Design review of a minibinder against a CopG family protein

The target is a ribbon-helix-helix protein of the CopG family from a Candidatus Bathyarchaeota archaeon. The site lies in its largely helical C-terminal region, where nonpolar and aromatic side chains sit among charged ones.

Target sequence: MDKTEETTTLKIYKDAHKRLTILLGELTAQSGKMLTYADALRIILQSSIILPKELLDKVDEIIRERRDLGYTTREDFVRDALRRRLEQLSGEFEYVAVPKEDYEKLEEAIEEMDVPFRNAADFIIKQIEEIIEKYEEWKKAKSRRK

Starting binder, 68 residues: DEELVIELELDYGMTDEQMAALVNILRKILEPIAKRFGVTFTIDVEKDEDGNKYNITIIFSEDDSEDQ

All structures and binding verdicts here are computed, and none has been checked by experiment.

In the starting model, the binder's helix lies against target residues that include Pro99, Asp102, Lys105, Leu106, Ile124 and Ile128. Its strands meet the target's Glu130, Ile131, Lys134, Tyr135 and Trp138, and a loop reaches Met113 and Phe123. Throughout, residues numbered 94 and above belong to the target. Each candidate is made from the current lead and compared with it, beginning with the starting binder.

The E7N/N55K variant shows unchanged predicted binding to the target. Binder position 7, on the first strand, only grazes the target's Lys134 as either glutamate or asparagine. Position 55, on the third strand, has no lasting target contact before or after. Both swaps alter charge outside the main contact surface, and neither is kept.

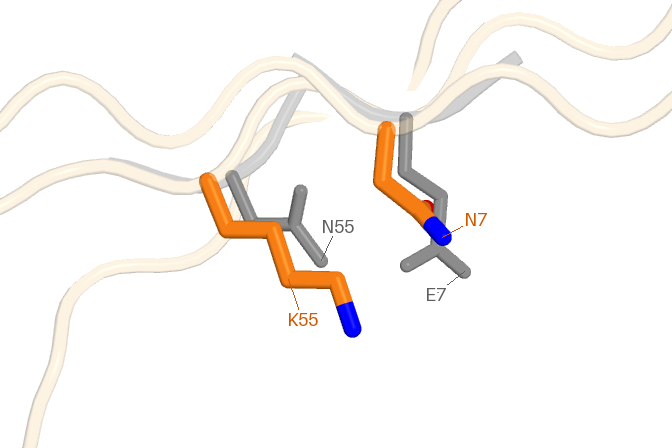
The E7N/N55K swaps, with old side chains gray and new ones orange; target residues, blue in close-ups, are too distant to be drawn here. In every panel, a dashed line is a polar contact in that particular model; a bond that most other predictions lack is treated as absent in the text.

Versus the current lead, E2V/E17W is predicted to be the weaker binder. Glu17, on the binder's helix, rests against the target's Lys105 and forms a salt bridge with it, whereas tryptophan cannot pair with the charge and hardly reaches it. At loop position 2, valine keeps a faint contact with Trp138 and loses one with Lys142. The binder's Leu30 also leaves Ile128. The cost cannot be assigned to either swap alone, and both are dropped.

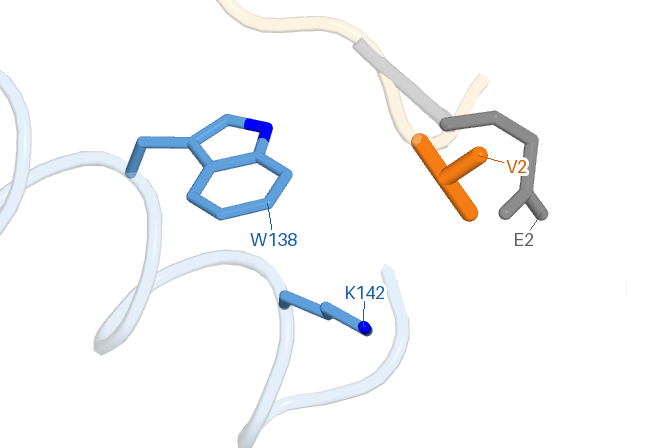
The E2V swap beside target residues Trp138 and Lys142.

Candidate E17Q/I29V, modelled against the target, gives no change in affinity. Gln17 also gives up the salt bridge to Lys105, which suggests that losing the bridge does not by itself explain the previous result. Val29 is a carbon shorter than isoleucine but still meets the target's Ile128, while the binder's Leu8 slips off Glu130. The lead stays as it is.

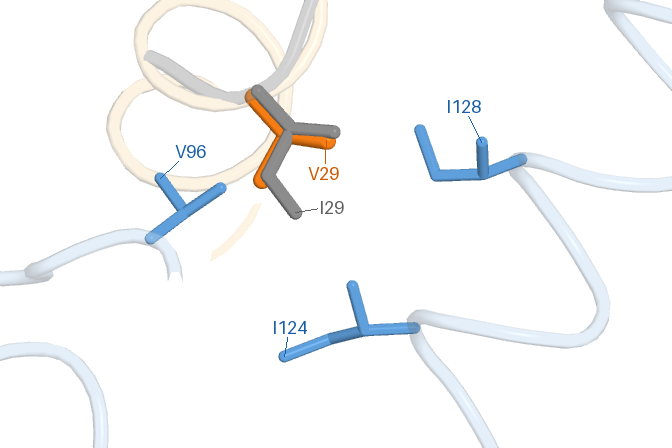
The I29V swap with target residues Val96, Ile124 and Ile128.

For N24R, the prediction amounts to a neutral change. Asn24, on the binder's helix, hydrogen bonds to the target's Asp102. Arginine lies against that aspartate and forms a salt bridge, but it also brings a positive charge close to Lys105. The attraction and repulsion may offset each other, and the swap is not adopted.

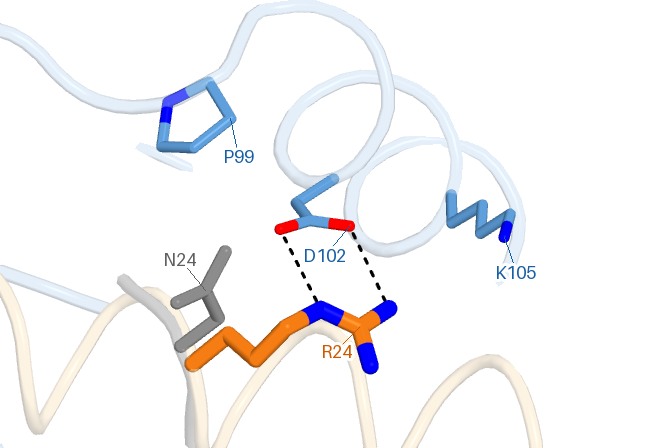
The N24R swap with target residues Pro99, Asp102 and Lys105.

If Y12I/I25L is introduced, binding is expected to stay about the same. The binder's Tyr12 spans the target's Met113, Val115 and Phe123, while the smaller isoleucine reaches only Met113. Leu25 keeps the contacts with Val98, Asp102 and Ile124 and adds Tyr103 and Leu106. Elsewhere, the binder's Leu8, Met14 and Leu26 lose Glu130, Phe123 and Ile128, respectively. The packing shifts without a net benefit, so the lead is unchanged.

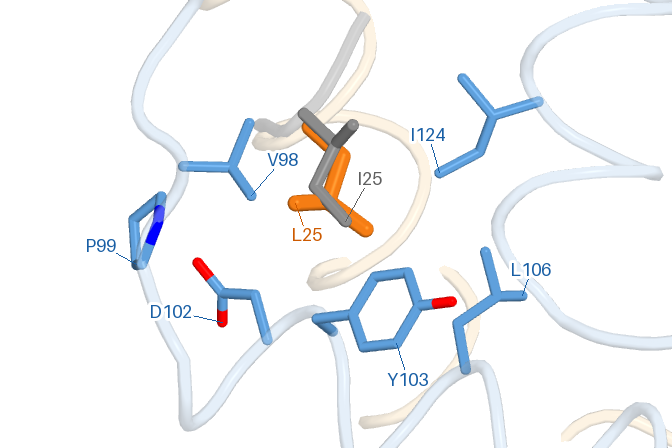
The I25L swap among target residues Val98, Asp102, Tyr103, Leu106 and Ile124.

The K28I/F37L variant shows improved binding in the prediction. Both positions are on the binder's helix and keep their partners, the target's Pro99 for position 28 and Tyr135 for position 37. Isoleucine may suit the nonpolar proline ring better than a flexible, charged lysine, and leucine may fit more easily beside the tyrosine. The contacts alone do not explain the gain or show which swap supplies it. This candidate becomes the current lead.

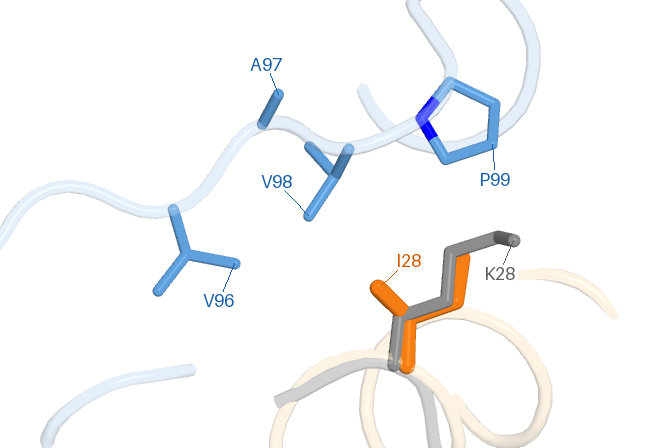
The K28I swap with target residues Val96, Ala97, Val98 and Pro99.

Against the new lead, E7N is predicted to be an equally good binder. As before, either side chain only brushes the target's Lys134. A salt bridge appears elsewhere, between the binder's Glu62 and Lys139, without shifting the verdict. Glu7 stays.

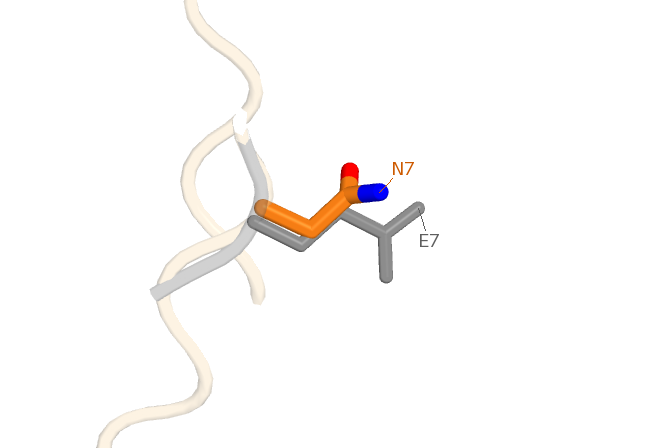
The E7N swap, with no target residue near enough to be drawn.

Candidate L8I/E62Q comes out with no change in computed affinity. On the binder's first strand, Leu8 touches the target's Glu130 and Ile131, and isoleucine retains only Ile131. In the binder's C-terminal loop, Glu62 lies against Trp138 and pairs with Lys142, while neutral glutamine just skims both. These contacts appear dispensable, but the candidate offers no advantage and is set aside.

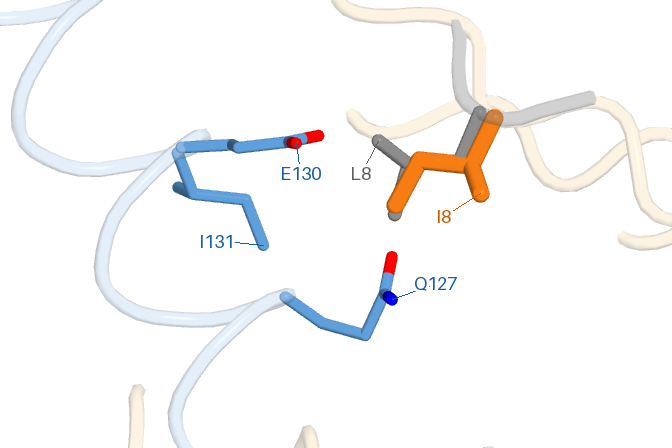
The L8I swap with target residues Gln127, Glu130 and Ile131.

The predicted result for E2Q/E17D is neutral. The binder's Gln2 stays at the fringe of the target's Trp138. Asp17 keeps the negative charge but loses the salt bridge to Lys105, probably because it is shorter than glutamate, and the binder's Glu62 gains a bridge to Lys139. The pairing at position 17 again looks optional. Neither swap is carried forward.

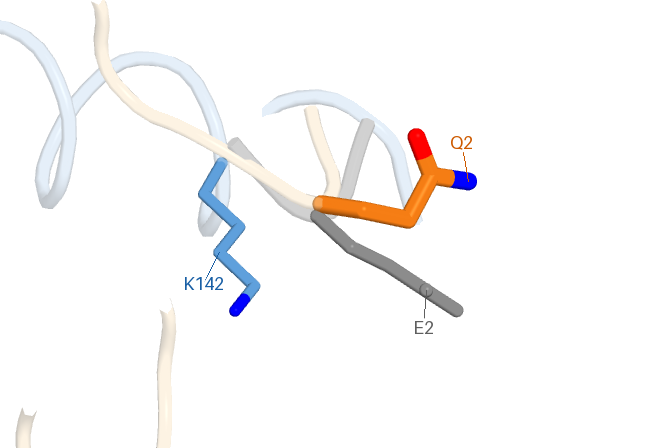
The E2Q swap beside target residue Lys142.

If L4W is introduced, binding is expected to suffer. Leu4, on the binder's first strand, sits against the target's Tyr135 and Trp138. Tryptophan keeps both and adds Lys134, so lost contacts do not account for the result. One possibility is that the large, rigid ring fits awkwardly beside two aromatic side chains where leucine fits comfortably. The lead keeps Leu4.

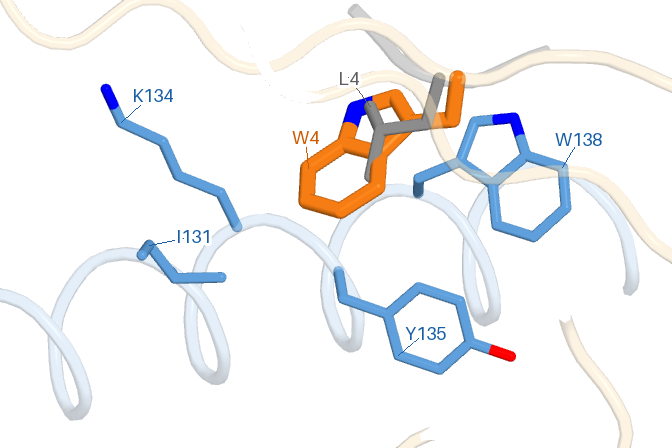
The L4W swap with target residues Ile131, Lys134, Tyr135 and Trp138.

The I25L variant shows unchanged modelled binding. In the current lead, Ile25 already touches the target's Val98, Asp102, Leu106 and Ile124, and leucine meets the same set. This mostly nonpolar patch seems to accept either branching pattern, and Ile25 remains.

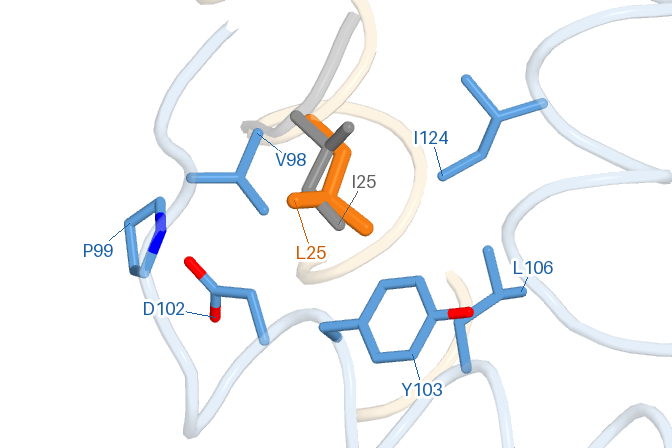
The I25L swap with target residues Val98, Pro99, Asp102, Tyr103, Leu106 and Ile124.

Versus the current lead, N24K is predicted to bind about equally well. Lysine replaces the hydrogen bond to the target's Asp102 with a salt bridge. As with arginine, the charge pair brings no clear gain, perhaps because its attraction is offset by the cost of ordering a long side chain and displacing water. Asn24 is retained.

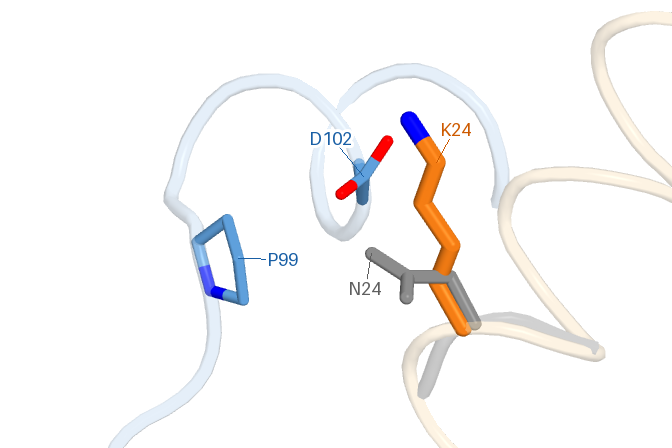
The N24K swap beside target residues Pro99 and Asp102.

Candidate L26Q/I29S, assessed against the target, gives a loss in predicted affinity. Leu26 and Ile29, on neighbouring turns of the binder's helix, both cover the target's Ile128. Gln26 leaves it to hydrogen bond with Gln127, and Ser29 stays in contact but offers little nonpolar surface. The hydrogen bond probably cannot repay the poorer covering of Ile128, though the two swaps are not tested separately. Both are discarded.

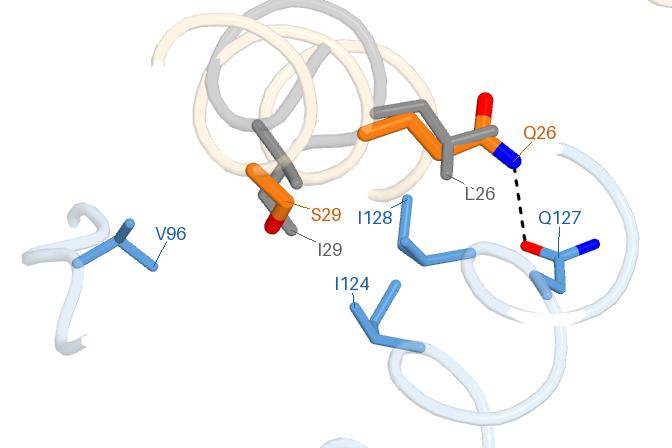
The L26Q/I29S swaps with target residues Val96, Ile124, Gln127 and Ile128.

Taken alone, E2Q is a neutral change in the prediction. The binder's Glu2 makes only glancing contact with the target's Trp138 and Lys142, and glutamine keeps just the touch on Trp138. The charge here seems to contribute little, and the lead stands.

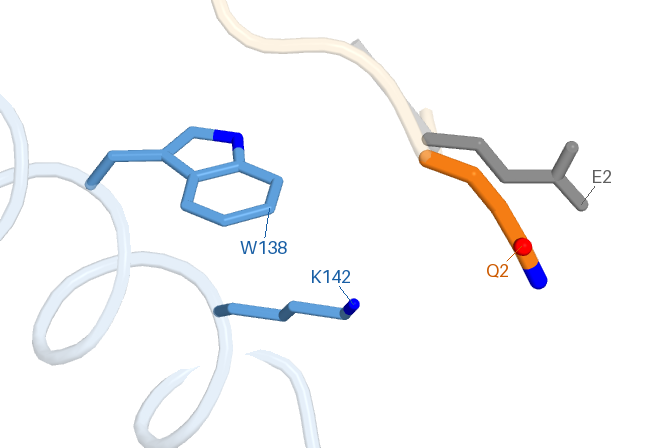
The E2Q swap with target residues Trp138 and Lys142.

If E62D is introduced, the expected verdict for binding is no change. Aspartate preserves the salt bridge to the target's Lys142, but the shorter side chain no longer rests on Trp138. This agrees with the tolerance seen in the Gln62 candidate. Glu62 is left in place.

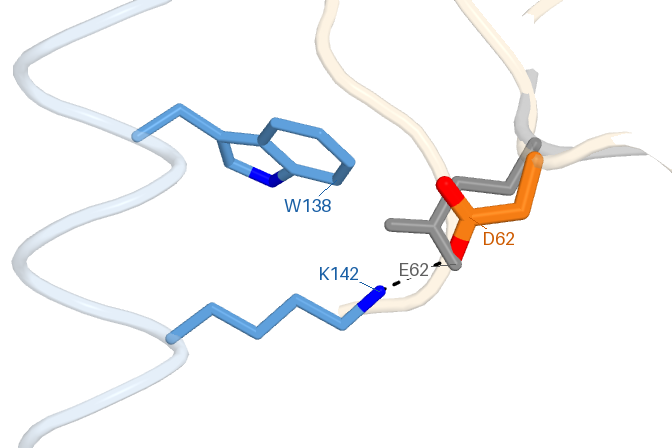
The E62D swap with target residues Trp138 and Lys142.

The P32V variant shows improved predicted binding. Pro32 sits within the binder's helix without a lasting target contact, and valine only brushes the target's Val96, so direct contact explains little. Proline lacks the backbone hydrogen needed for a helical hydrogen bond, and replacing it may let the helix settle differently against the target. Contacts do shift at a distance: the binder's Tyr12 gains Phe117 and Phe60 gains Tyr135, while Met14 loses Phe123 and Leu30 loses Ile128. The swap joins K28I/F37L in the current lead.

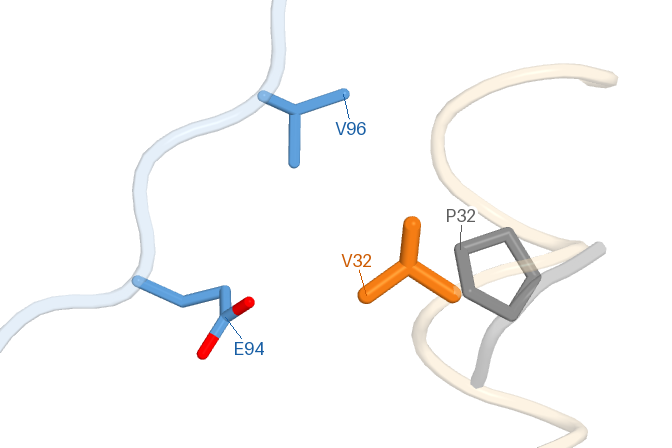
The P32V swap with target residues Glu94 and Val96.

Compared with that lead, L4I/Y12D is predicted to be an equally good binder. Ile4 holds the same contacts as leucine, with the target's Tyr135 and Trp138. Asp12 gives up the whole nonpolar patch of Met113, Val115, Phe117 and Phe123, as might be expected of a short, charged side chain. The binder's Met14 returns to Phe123 and may partly compensate, but the contacts do not fully explain this tolerance. The candidate is not taken up.

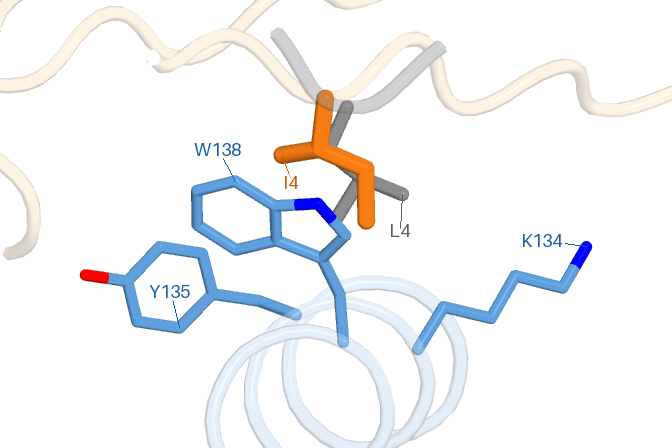
The L4I swap with target residues Lys134, Tyr135 and Trp138.

Candidate L4M/F60Y gives a loss in computed affinity. Met4 keeps the target's Trp138 but loses Tyr135. On the binder's third strand, Phe60 touches Ile131 and Tyr135, whereas tyrosine retains only Tyr135. Met14 regains Phe123 here too. Methionine's flexibility, a hydroxyl in nonpolar surroundings, or both could be responsible for the setback, and neither swap is kept.

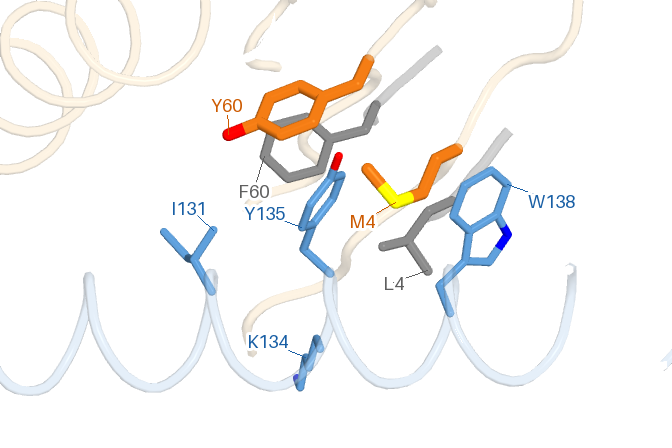
The L4M/F60Y swaps with target residues Ile131, Lys134, Tyr135 and Trp138.

The best design overall is the starting binder with K28I/P32V/F37L. It is predicted to bind far better than the start, and its interface is modelled with confidence.

Final binder: DEELVIELELDYGMTDEQMAALVNILRIILEVIAKRLGVTFTIDVEKDEDGNKYNITIIFSEDDSEDQ

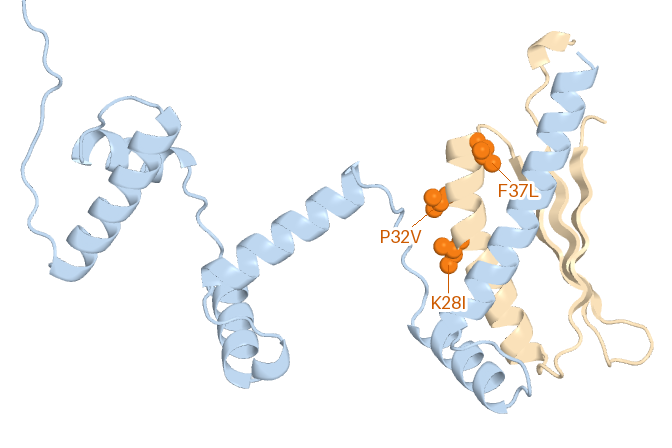
The final complex, with the target pale blue, the binder pale orange and the side chains changed by K28I/P32V/F37L as orange spheres.

For this target, the predictions favor a binder helix with a continuous aliphatic face. Leu22 and Ile25 cover the region around the target's Leu106, Phe123 and Ile124, while Leu26 and Ile29 cover Ile128, and Leu30 and Ile33 meet Ile131 and Ile132. They favor Ile28 against Pro99 together with Leu37 against Tyr135, and valine over proline at position 32. On the strands, they favor a medium, branched side chain at position 4 against Tyr135 and Trp138, with nonpolar Ile6, Leu8, Ile58 and Phe60 gathered around Ile131.

The polar contacts that were varied look more forgiving. Salt bridges from binder positions 17 and 62 can be lost without an evident penalty, and adding one at 24 brings no predicted gain. The final model also pairs the binder's Asp1 with Arg145 and Arg36 with Glu94, but neither position was varied. The predictions argue against tryptophan at position 4, against making positions 26 and 29 polar together, and against the combinations E2V/E17W and L4M/F60Y.